The target was the B5 domain of the phenylalanine--tRNA ligase beta subunit from Mycoplasmoides gallisepticum.

Target sequence: EYHQQVKVNYDKIRSLLGSMNYLPDAMIQKSLTDLGFLVEDDLVYVPSYRNDIYNWQDLVEELLKILNINLFQP

The binder began as this antibody Fv: VH: EVQLVESGGGLVQPGRSLTLSCGASGFTLSKYDMHWVRQAPGKGLEWVSGIIPPGDLPGYADSVKGRFIISRDNAKNSLYLHMRSLTAEDTALYYCAKGGGPYPLSGVYLEYWGQGTLVTVSS VL: QSVLTQPPSVSAAPGQKVAISCSGSTSNIGSYGVSWYQQFPGTAPKLLLYDNNKRPSGIPDRFSGSKSGTSATLGITGLQTGDEAVYFCSTPDKKDVQQLFGGGTKLTVL

Predicted complex (target, then binder):
Amino acid sequence: EYHQQVKVNYDKIRSLLGSMNYLPDAMIQKSLTDLGFLVEDDLVYVPSYRNDIYNWQDLVEELLKILNINLFQP
Amino acid sequence: EVQLVESGGGLVQPGRSLTLSCGASGFTLSKYDMHWVRQAPGKGLEWVSGIIPPGDLPGYADSVKGRFIISRDNAKNSLYLHMRSLTAEDTALYYCAKGGGPYPLSGVYLEYWGQGTLVTVSS
Amino acid sequence: QSVLTQPPSVSAAPGQKVAISCSGSTSNIGSYGVSWYQQFPGTAPKLLLYDNNKRPSGIPDRFSGSKSGTSATLGITGLQTGDEAVYFCSTPDKKDVQQLFGGGTKLTVL
């Protein structure tokens, strides 16, 4: 169940992630979907059990964790 | 040293299927974006398909979407292109290419290329 | 028609310089770094420049690159007959998994 929505700007997400050179909208959307969010264009719906997600910057923090883990795994 | 070796090309009739393989050595294939790029005789380069970690997100050129499937087998360090419903317009030398750095921390560019495998679609 | 637009050919004499343009859009060149590839007849393409202006090991500094807005330029100075080849620009698109190529520019050294 989803209880709030966050509007995102994919260019701002890429800009804030800074060190990443190739991150198409499709990959951002897939990564958020894999984390349990529902993504419709630029709207991201937050699951009711995620009380720690309020804004797009919180979503960027989640993206950084998942992308970092994949880069450093053997 | 990085090596990419394509195989599986040949002469096929229109409407038939073919699977191309690319054996990779010298790097861990699963950490990099990998691509198929083709070149028809006397023509330029046409990106066909790519696959991006994590989760192996694929992409396809409009000309092949719905007919071609890219995949990889990380245990075999190999990339594949499954081609169906081939037409004469698919006749080309097919290159396997490796992205330049571990995804996503580097710019997207094709650092290493194989020598290609020729696919000829003719009746 | 290629999404990235390059002139079909350019030419200059040995010792001279040329510039090869690559025009795209905000969705591609405007969003990502540009790479350039050199291809001699009968051989695979070779990476010449990446991230607009960075040279891999073994590429001499007479090859240079720049990007402004939605256009990129490959510059070659001190032209040699051995530079005669086809040059392709490439960059991804920001929406989907995609790598775009220009149509290629044939360089003739006369």

The site centred on the loop from G18 to P24, especially N21 and Y22, and the following helix carrying D25, A26, M27, K30 and S31. D11, R14, L67 and I69 also bordered the binder. Target residues have no prefix, while H: and L: mark the heavy and light chains, each numbered sequentially. All structures and binding outcomes were computed, not measured.

In the starting model, H:I52, H:Y103, H:V108, L:Y32 and L:P92 surrounded Y22. CDR-H2 covered M27, and CDR-L3 made backbone hydrogen bonds with D25 and A26. Each step was built on and compared with the parent, the best design so far.

Step 1 combined H:K31F and H:G107L. As a result, predicted affinity was neither gained nor lost. In CDR-H1, the lysine had grazed Q73, and the phenylalanine rested on P74. In CDR-H3, the glycine had brushed N21, while the leucine found no lasting partner. Extra hydrophobic bulk at these margins apparently offered no net benefit, and the parent stayed.

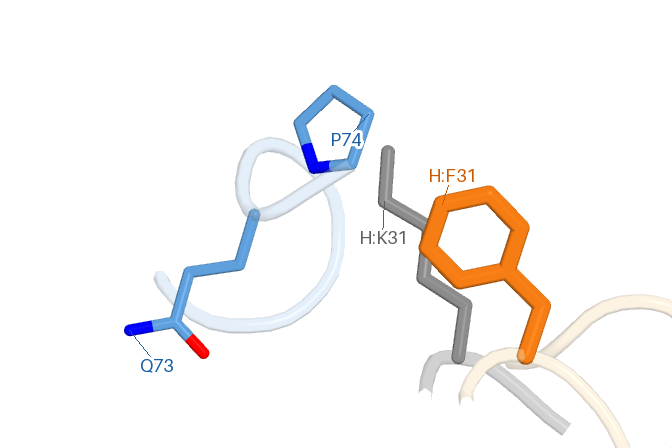
H:K31F is shown with the old side chain in gray, the new one in orange, and target residues Q73 and P74 in blue. These views use one predicted model apiece and draw its polar contacts as dashes; the text goes by what most predictions agree on, which may be fewer bonds.

Step 2 paired H:S106N with L:V97L, and the mutant honestly looked like a setback in the prediction. The CDR-H3 serine had only skimmed N21 and Y22, and the CDR-L3 valine Y22 and P24. The variant could not be placed reliably, and those faint contacts did not explain the loss.

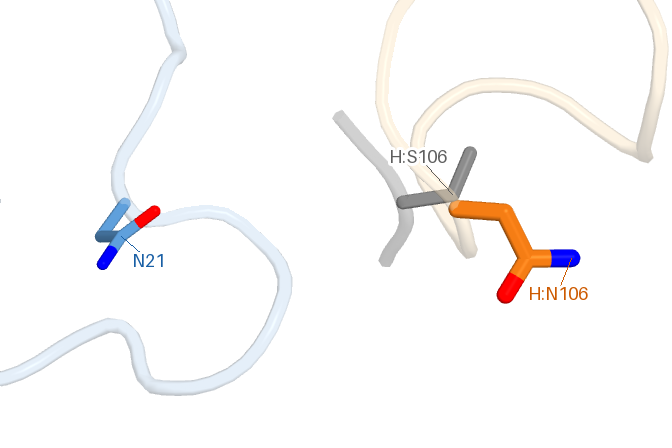
H:S106N is shown beside target residue N21.

In step 3, the effect of H:Y103F and L:K95W on computed binding was a large reduction. H:Y103 had lain against Y22 and M27 and hydrogen-bonded to the Y22 backbone, while L:K95 had paired its backbone with D25 and A26. No dependable complex emerged. Losing the tyrosine hydroxyl or crowding CDR-L3 with tryptophan could have been responsible.

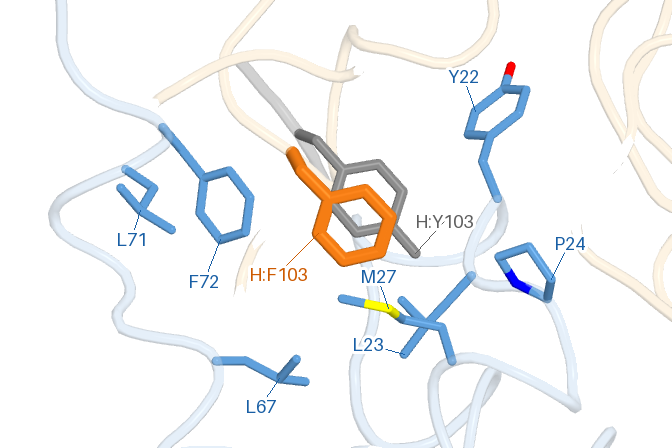
H:Y103F is shown among target residues including Y22, M27, L67 and L71.

Step 4 introduced H:L105R alone, and predicted affinity was gained. The CDR-H3 leucine had engaged N21 through a backbone hydrogen bond. Arginine kept that bond and also leaned on N21, while H:I52 picked up P24. A long side chain with a polar end may have suited this polar neighbour better than leucine. The variant became the parent.

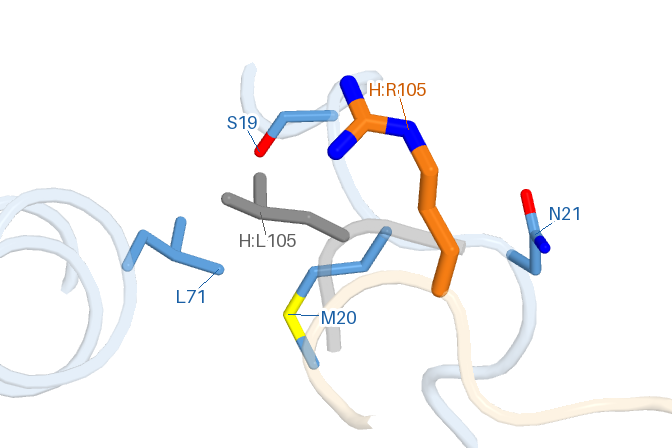
H:L105R is shown with target residues S19, M20, N21 and L71.

Step 5 made L:Y32S and L:K94Y, and the modelled mutant looked like a long stride backward. L:Y32 in CDR-L1 had flanked Y22. L:K94 had formed a salt bridge with D11 and a backbone bond with D25, while lying against the like-charged R14. The variant's pose was uncertain, but removing an aromatic wall and a charge pair together plausibly outweighed any relief from repulsion.

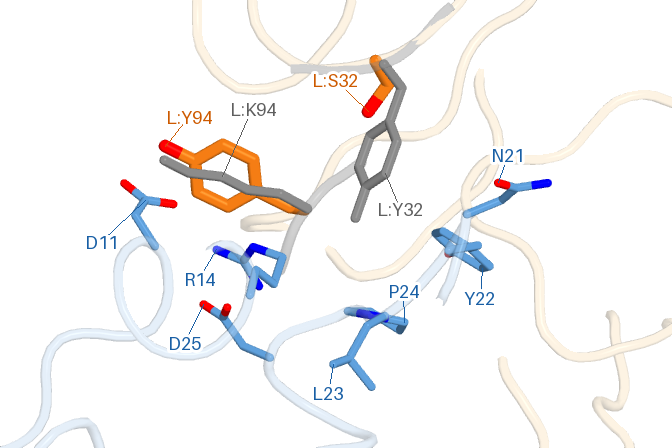
L:K94Y and L:Y32S are overlaid on the parent's pose near target residues D11, R14, Y22 and D25.

In step 6, H:L57G with L:D96K sharply reduced predicted binding relative to the parent. H:L57 in CDR-H2 had covered A26, M27 and K30, and L:D96 had made a backbone hydrogen bond to Y22. Without a trustworthy pose, the cause remained an inference: glycine removed a hydrophobic contact, and the charge reversal may have unsettled CDR-L3, which already held lysines.

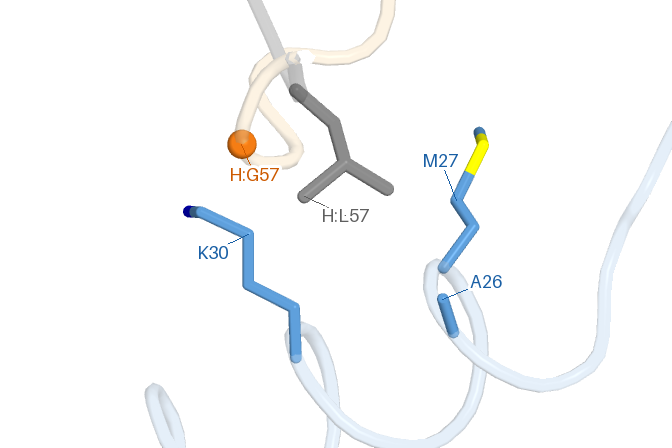
H:L57G is overlaid on the parent's pose beside target residues A26, M27 and K30.

Step 7 brought H:I52Y and L:D96T, and much of the computed affinity was lost. H:I52 had nestled against Y22, P24 and M27, where a tyrosine ring may have been too large. Threonine also removed the negative charge at L:96, whose backbone had bonded to Y22. No reliable structure was available to separate these possibilities.

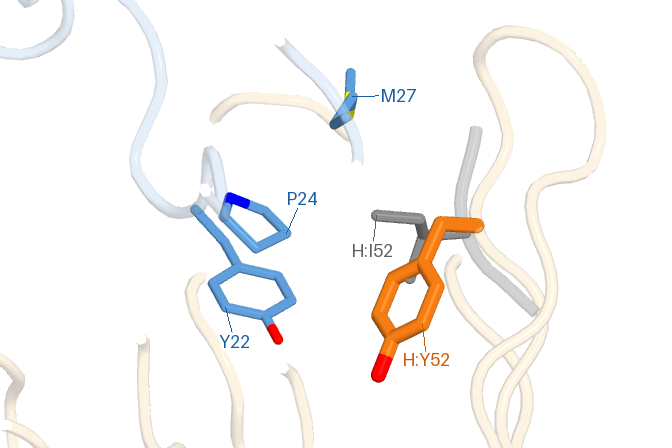
H:I52Y is overlaid on the parent's pose with target residues Y22, P24 and M27.

Step 8 joined H:G55L and L:D96E, and the mutant honestly looked like an improvement in predicted binding. The CDR-H2 glycine had made no stable contact, whereas leucine reached M27, K30 and S31. Glutamate preserved both the charge and the backbone bond to Y22. Elsewhere, H:Y103 met L67, L:Y32 bonded to the L23 backbone and the L:K94 backbone bonded to R14, although H:P54 left M27. Better coverage of the helix was a plausible cause, but neither substitution was tested alone. Both were carried forward.

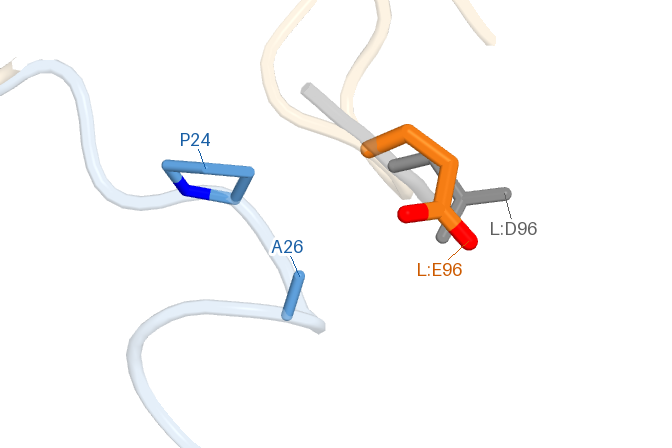
L:D96E is shown near target residues P24 and A26.

In step 9, the effect of H:L55M and L:P92I on modelled binding was a steep reduction. Methionine retained M27 and S31 but missed K30. Isoleucine still touched Y22, yet L:Y32 and L:E96 lost their hold on that residue. New contacts from H:D33 to Y22 and H:V108 to N21 suggested a rearranged pocket that fitted less well.

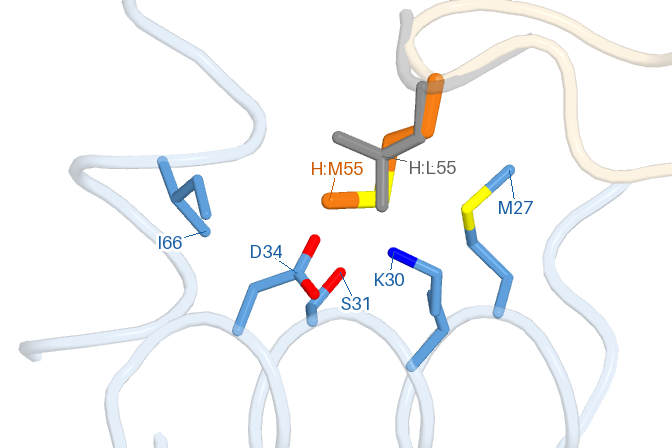
H:L55M is shown with target residues M27, K30, S31, D34 and I66.

Step 10 placed H:S106P and H:V108L in CDR-H3, and predicted affinity fell heavily as a result. Proline gained a backbone bond to N21, which serine had only grazed, and leucine met Y22 as valine had. However, H:L55 came away from M27 and K30, and H:Y103 from L67. A stiffer or bulkier loop may have shifted the wider interface.

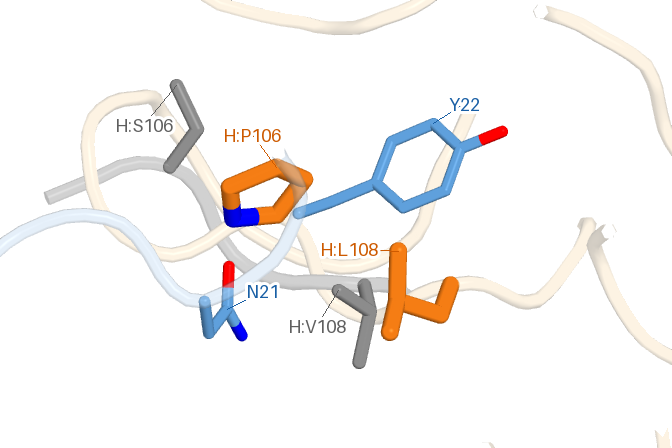
H:S106P and H:V108L are shown beside target residues N21 and Y22.

Step 11 tried L:D51Y with L:P92Y, and the computed result looked like a major setback. L:D51 in CDR-L2 had no persistent target contact, while L:P92 had sat directly against Y22. Crowding of that pocket seemed the likelier explanation, though no credible pose was found to check it.

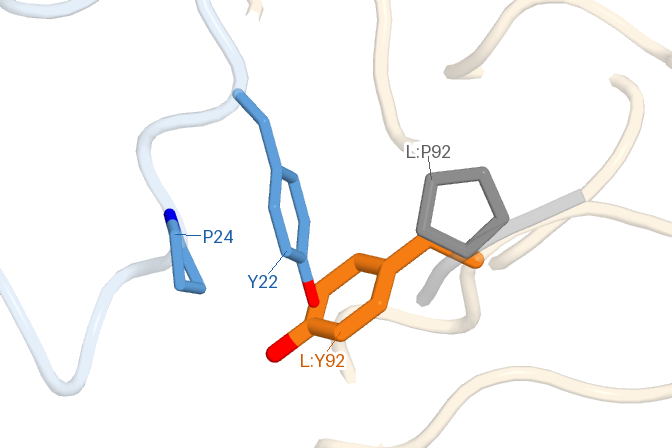
L:P92Y is overlaid on the parent's pose near target residues Y22 and P24.

In step 12, H:P54F and L:V97I reduced expected binding, judged against the parent. The proline had touched L67, and phenylalanine spread across M27, I66, L67 and N70. Isoleucine reached M27, whereas valine had brushed Y22 and P24. Meanwhile H:L55 lost M27 and K30, and H:L57 lost A26. The larger residues appeared to displace useful neighbours.

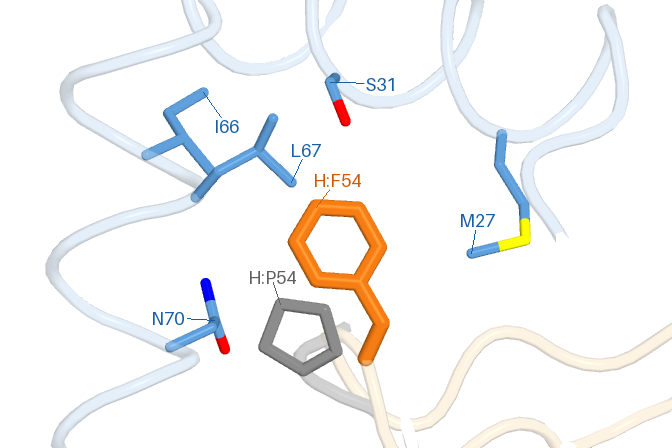
H:P54F is shown with target residues M27, S31, I66, L67 and N70.

Step 13 tested H:R105Y, through which predicted affinity was neither gained nor lost. Arginine only skimmed N21 in this parent, and tyrosine made a backbone hydrogen bond to it. The position seemed to accept a large, polar-tipped side chain without needing a positive charge. Arginine was retained.

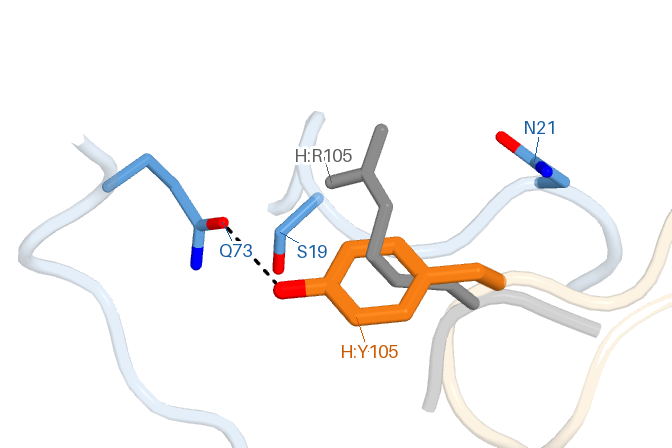
H:R105Y is shown near target residues S19, N21 and Q73.

Step 14 combined H:L57S and H:S106V, and honestly the prediction looked like a wash. Serine kept M27 but gave up A26 and K30, and H:L55 lost its helix contacts. Valine added a backbone bond to N21, while H:Y103 reached L71 and H:P104 reached S19 and L71. Gains along CDR-H3 may have offset losses along CDR-H2. The parent was unchanged.

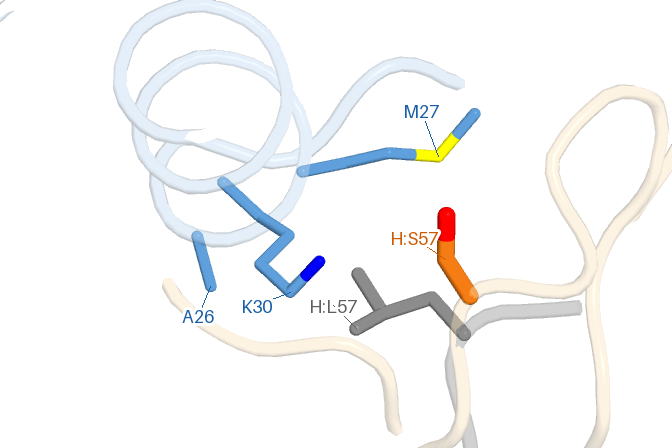
H:L57S is shown beside target residues A26, M27 and K30.

In step 15, the effect of H:L57K and L:V97T on computed binding was a severe reduction. Lysine put a positive charge where leucine had met A26, M27 and K30, possibly repelling K30. Threonine added polarity where valine had lightly touched Y22 and P24. The complex was too uncertain to assign the loss to either.

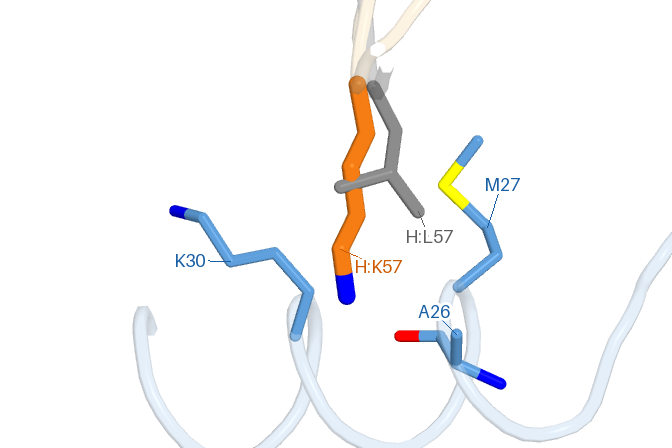
H:L57K is overlaid on the parent's pose with target residues A26, M27 and K30.

Step 16 made H:P102F and H:P104E in CDR-H3, and predicted affinity rose as a result. H:P102 had lacked a steady partner. Phenylalanine settled against M20, L23, L67 and I69, and its backbone paired with that of N21. Glutamate gave up the backbone bond from H:P104 to N21 and made no lasting contact. H:G107 and H:V108 also engaged N21, while H:Y103 stopped packing against L67 and L:K94 loosened from R14. Covering the hydrophobic patch with an aromatic ring probably helped, though replacing the prolines may also have reshaped the loop. Both substitutions entered the parent.

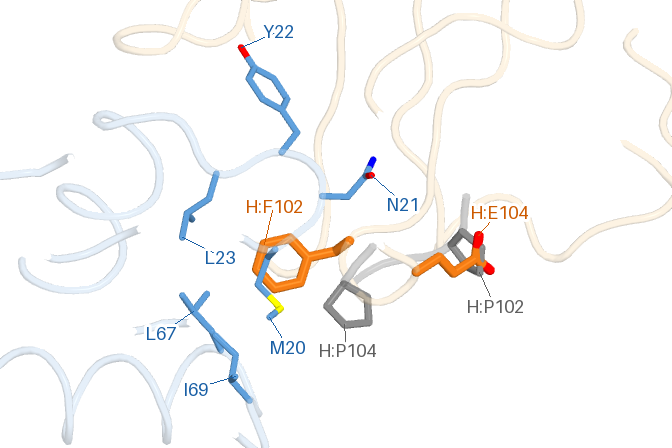
H:P102F and H:P104E are shown with the earlier binder overlaid on the new pose, near target residues M20, N21, L23, L67 and I69.

Step 17 paired L:P92T with L:V97T, and the modelled mutant looked like a big move backward. Proline had pressed against Y22, with valine at the fringe of Y22 and P24. No convincing pose remained. The threonines may have made this region too polar or loosened the shape of CDR-L3.

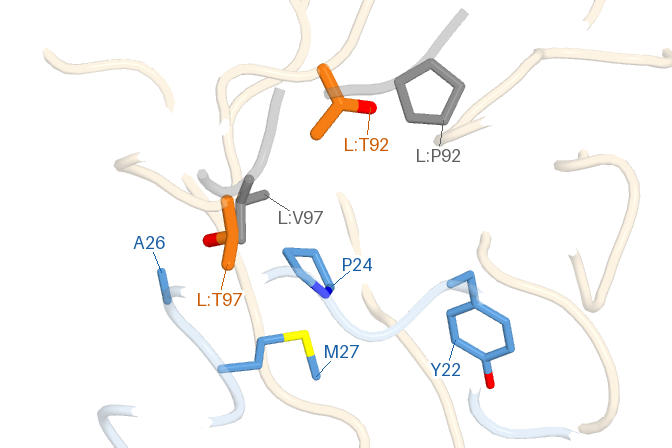
L:V97T and L:P92T are shown with target residues Y22, P24, A26 and M27.

The best design came from step 16 and was predicted to bind far better than the starting Fv. It carried H:G55L, H:P102F, H:P104E, H:L105R and L:D96E.

Final sequence: VH: EVQLVESGGGLVQPGRSLTLSCGASGFTLSKYDMHWVRQAPGKGLEWVSGIIPPLDLPGYADSVKGRFIISRDNAKNSLYLHMRSLTAEDTALYYCAKGGGFYERSGVYLEYWGQGTLVTVSS VL: QSVLTQPPSVSAAPGQKVAISCSGSTSNIGSYGVSWYQQFPGTAPKLLLYDNNKRPSGIPDRFSGSKSGTSATLGITGLQTGDEAVYFCSTPDKKEVQQLFGGGTKLTVL

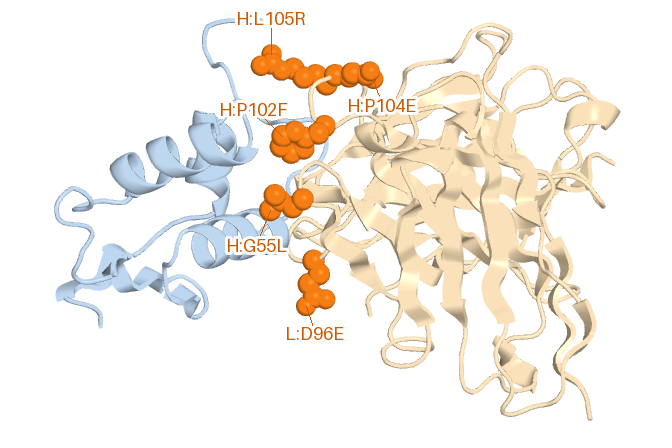
The final complex is shown with the target in pale blue, the binder in pale orange, and side chains that differ from the start as orange spheres.

Overall, the predictions favored a snug enclosure for Y22, built from aliphatic H:I52 and H:V108, aromatic L:Y32 and proline at L:92. They favored an aromatic residue at H:102 against M20, L23, L67 and I69, and leucines at H:55 and H:57 over the helix around M27, although serine at H:57 was tolerated alongside H:S106V. Polar recognition came largely from backbone, with CDR-H3 bonding to N21 and CDR-L3 to Y22, D25 and A26. The preferred design also kept L:K94 opposite D11, H:Y103 hydrogen-bonded to the L67 backbone, and an acidic residue at L:96. Arginine and tyrosine served about equally at H:105.

The predictions disfavored variants that replaced L:P92 or L:V97, removed the acid at L:96, put aromatic bulk at H:52 or H:54, or placed glycine or lysine at H:57. These substitutions all came in pairs, so their individual costs remained uncertain. Added bulk fared best where it reached uncovered hydrophobic surface while leaving the Y22 pocket and the helix contacts largely in place.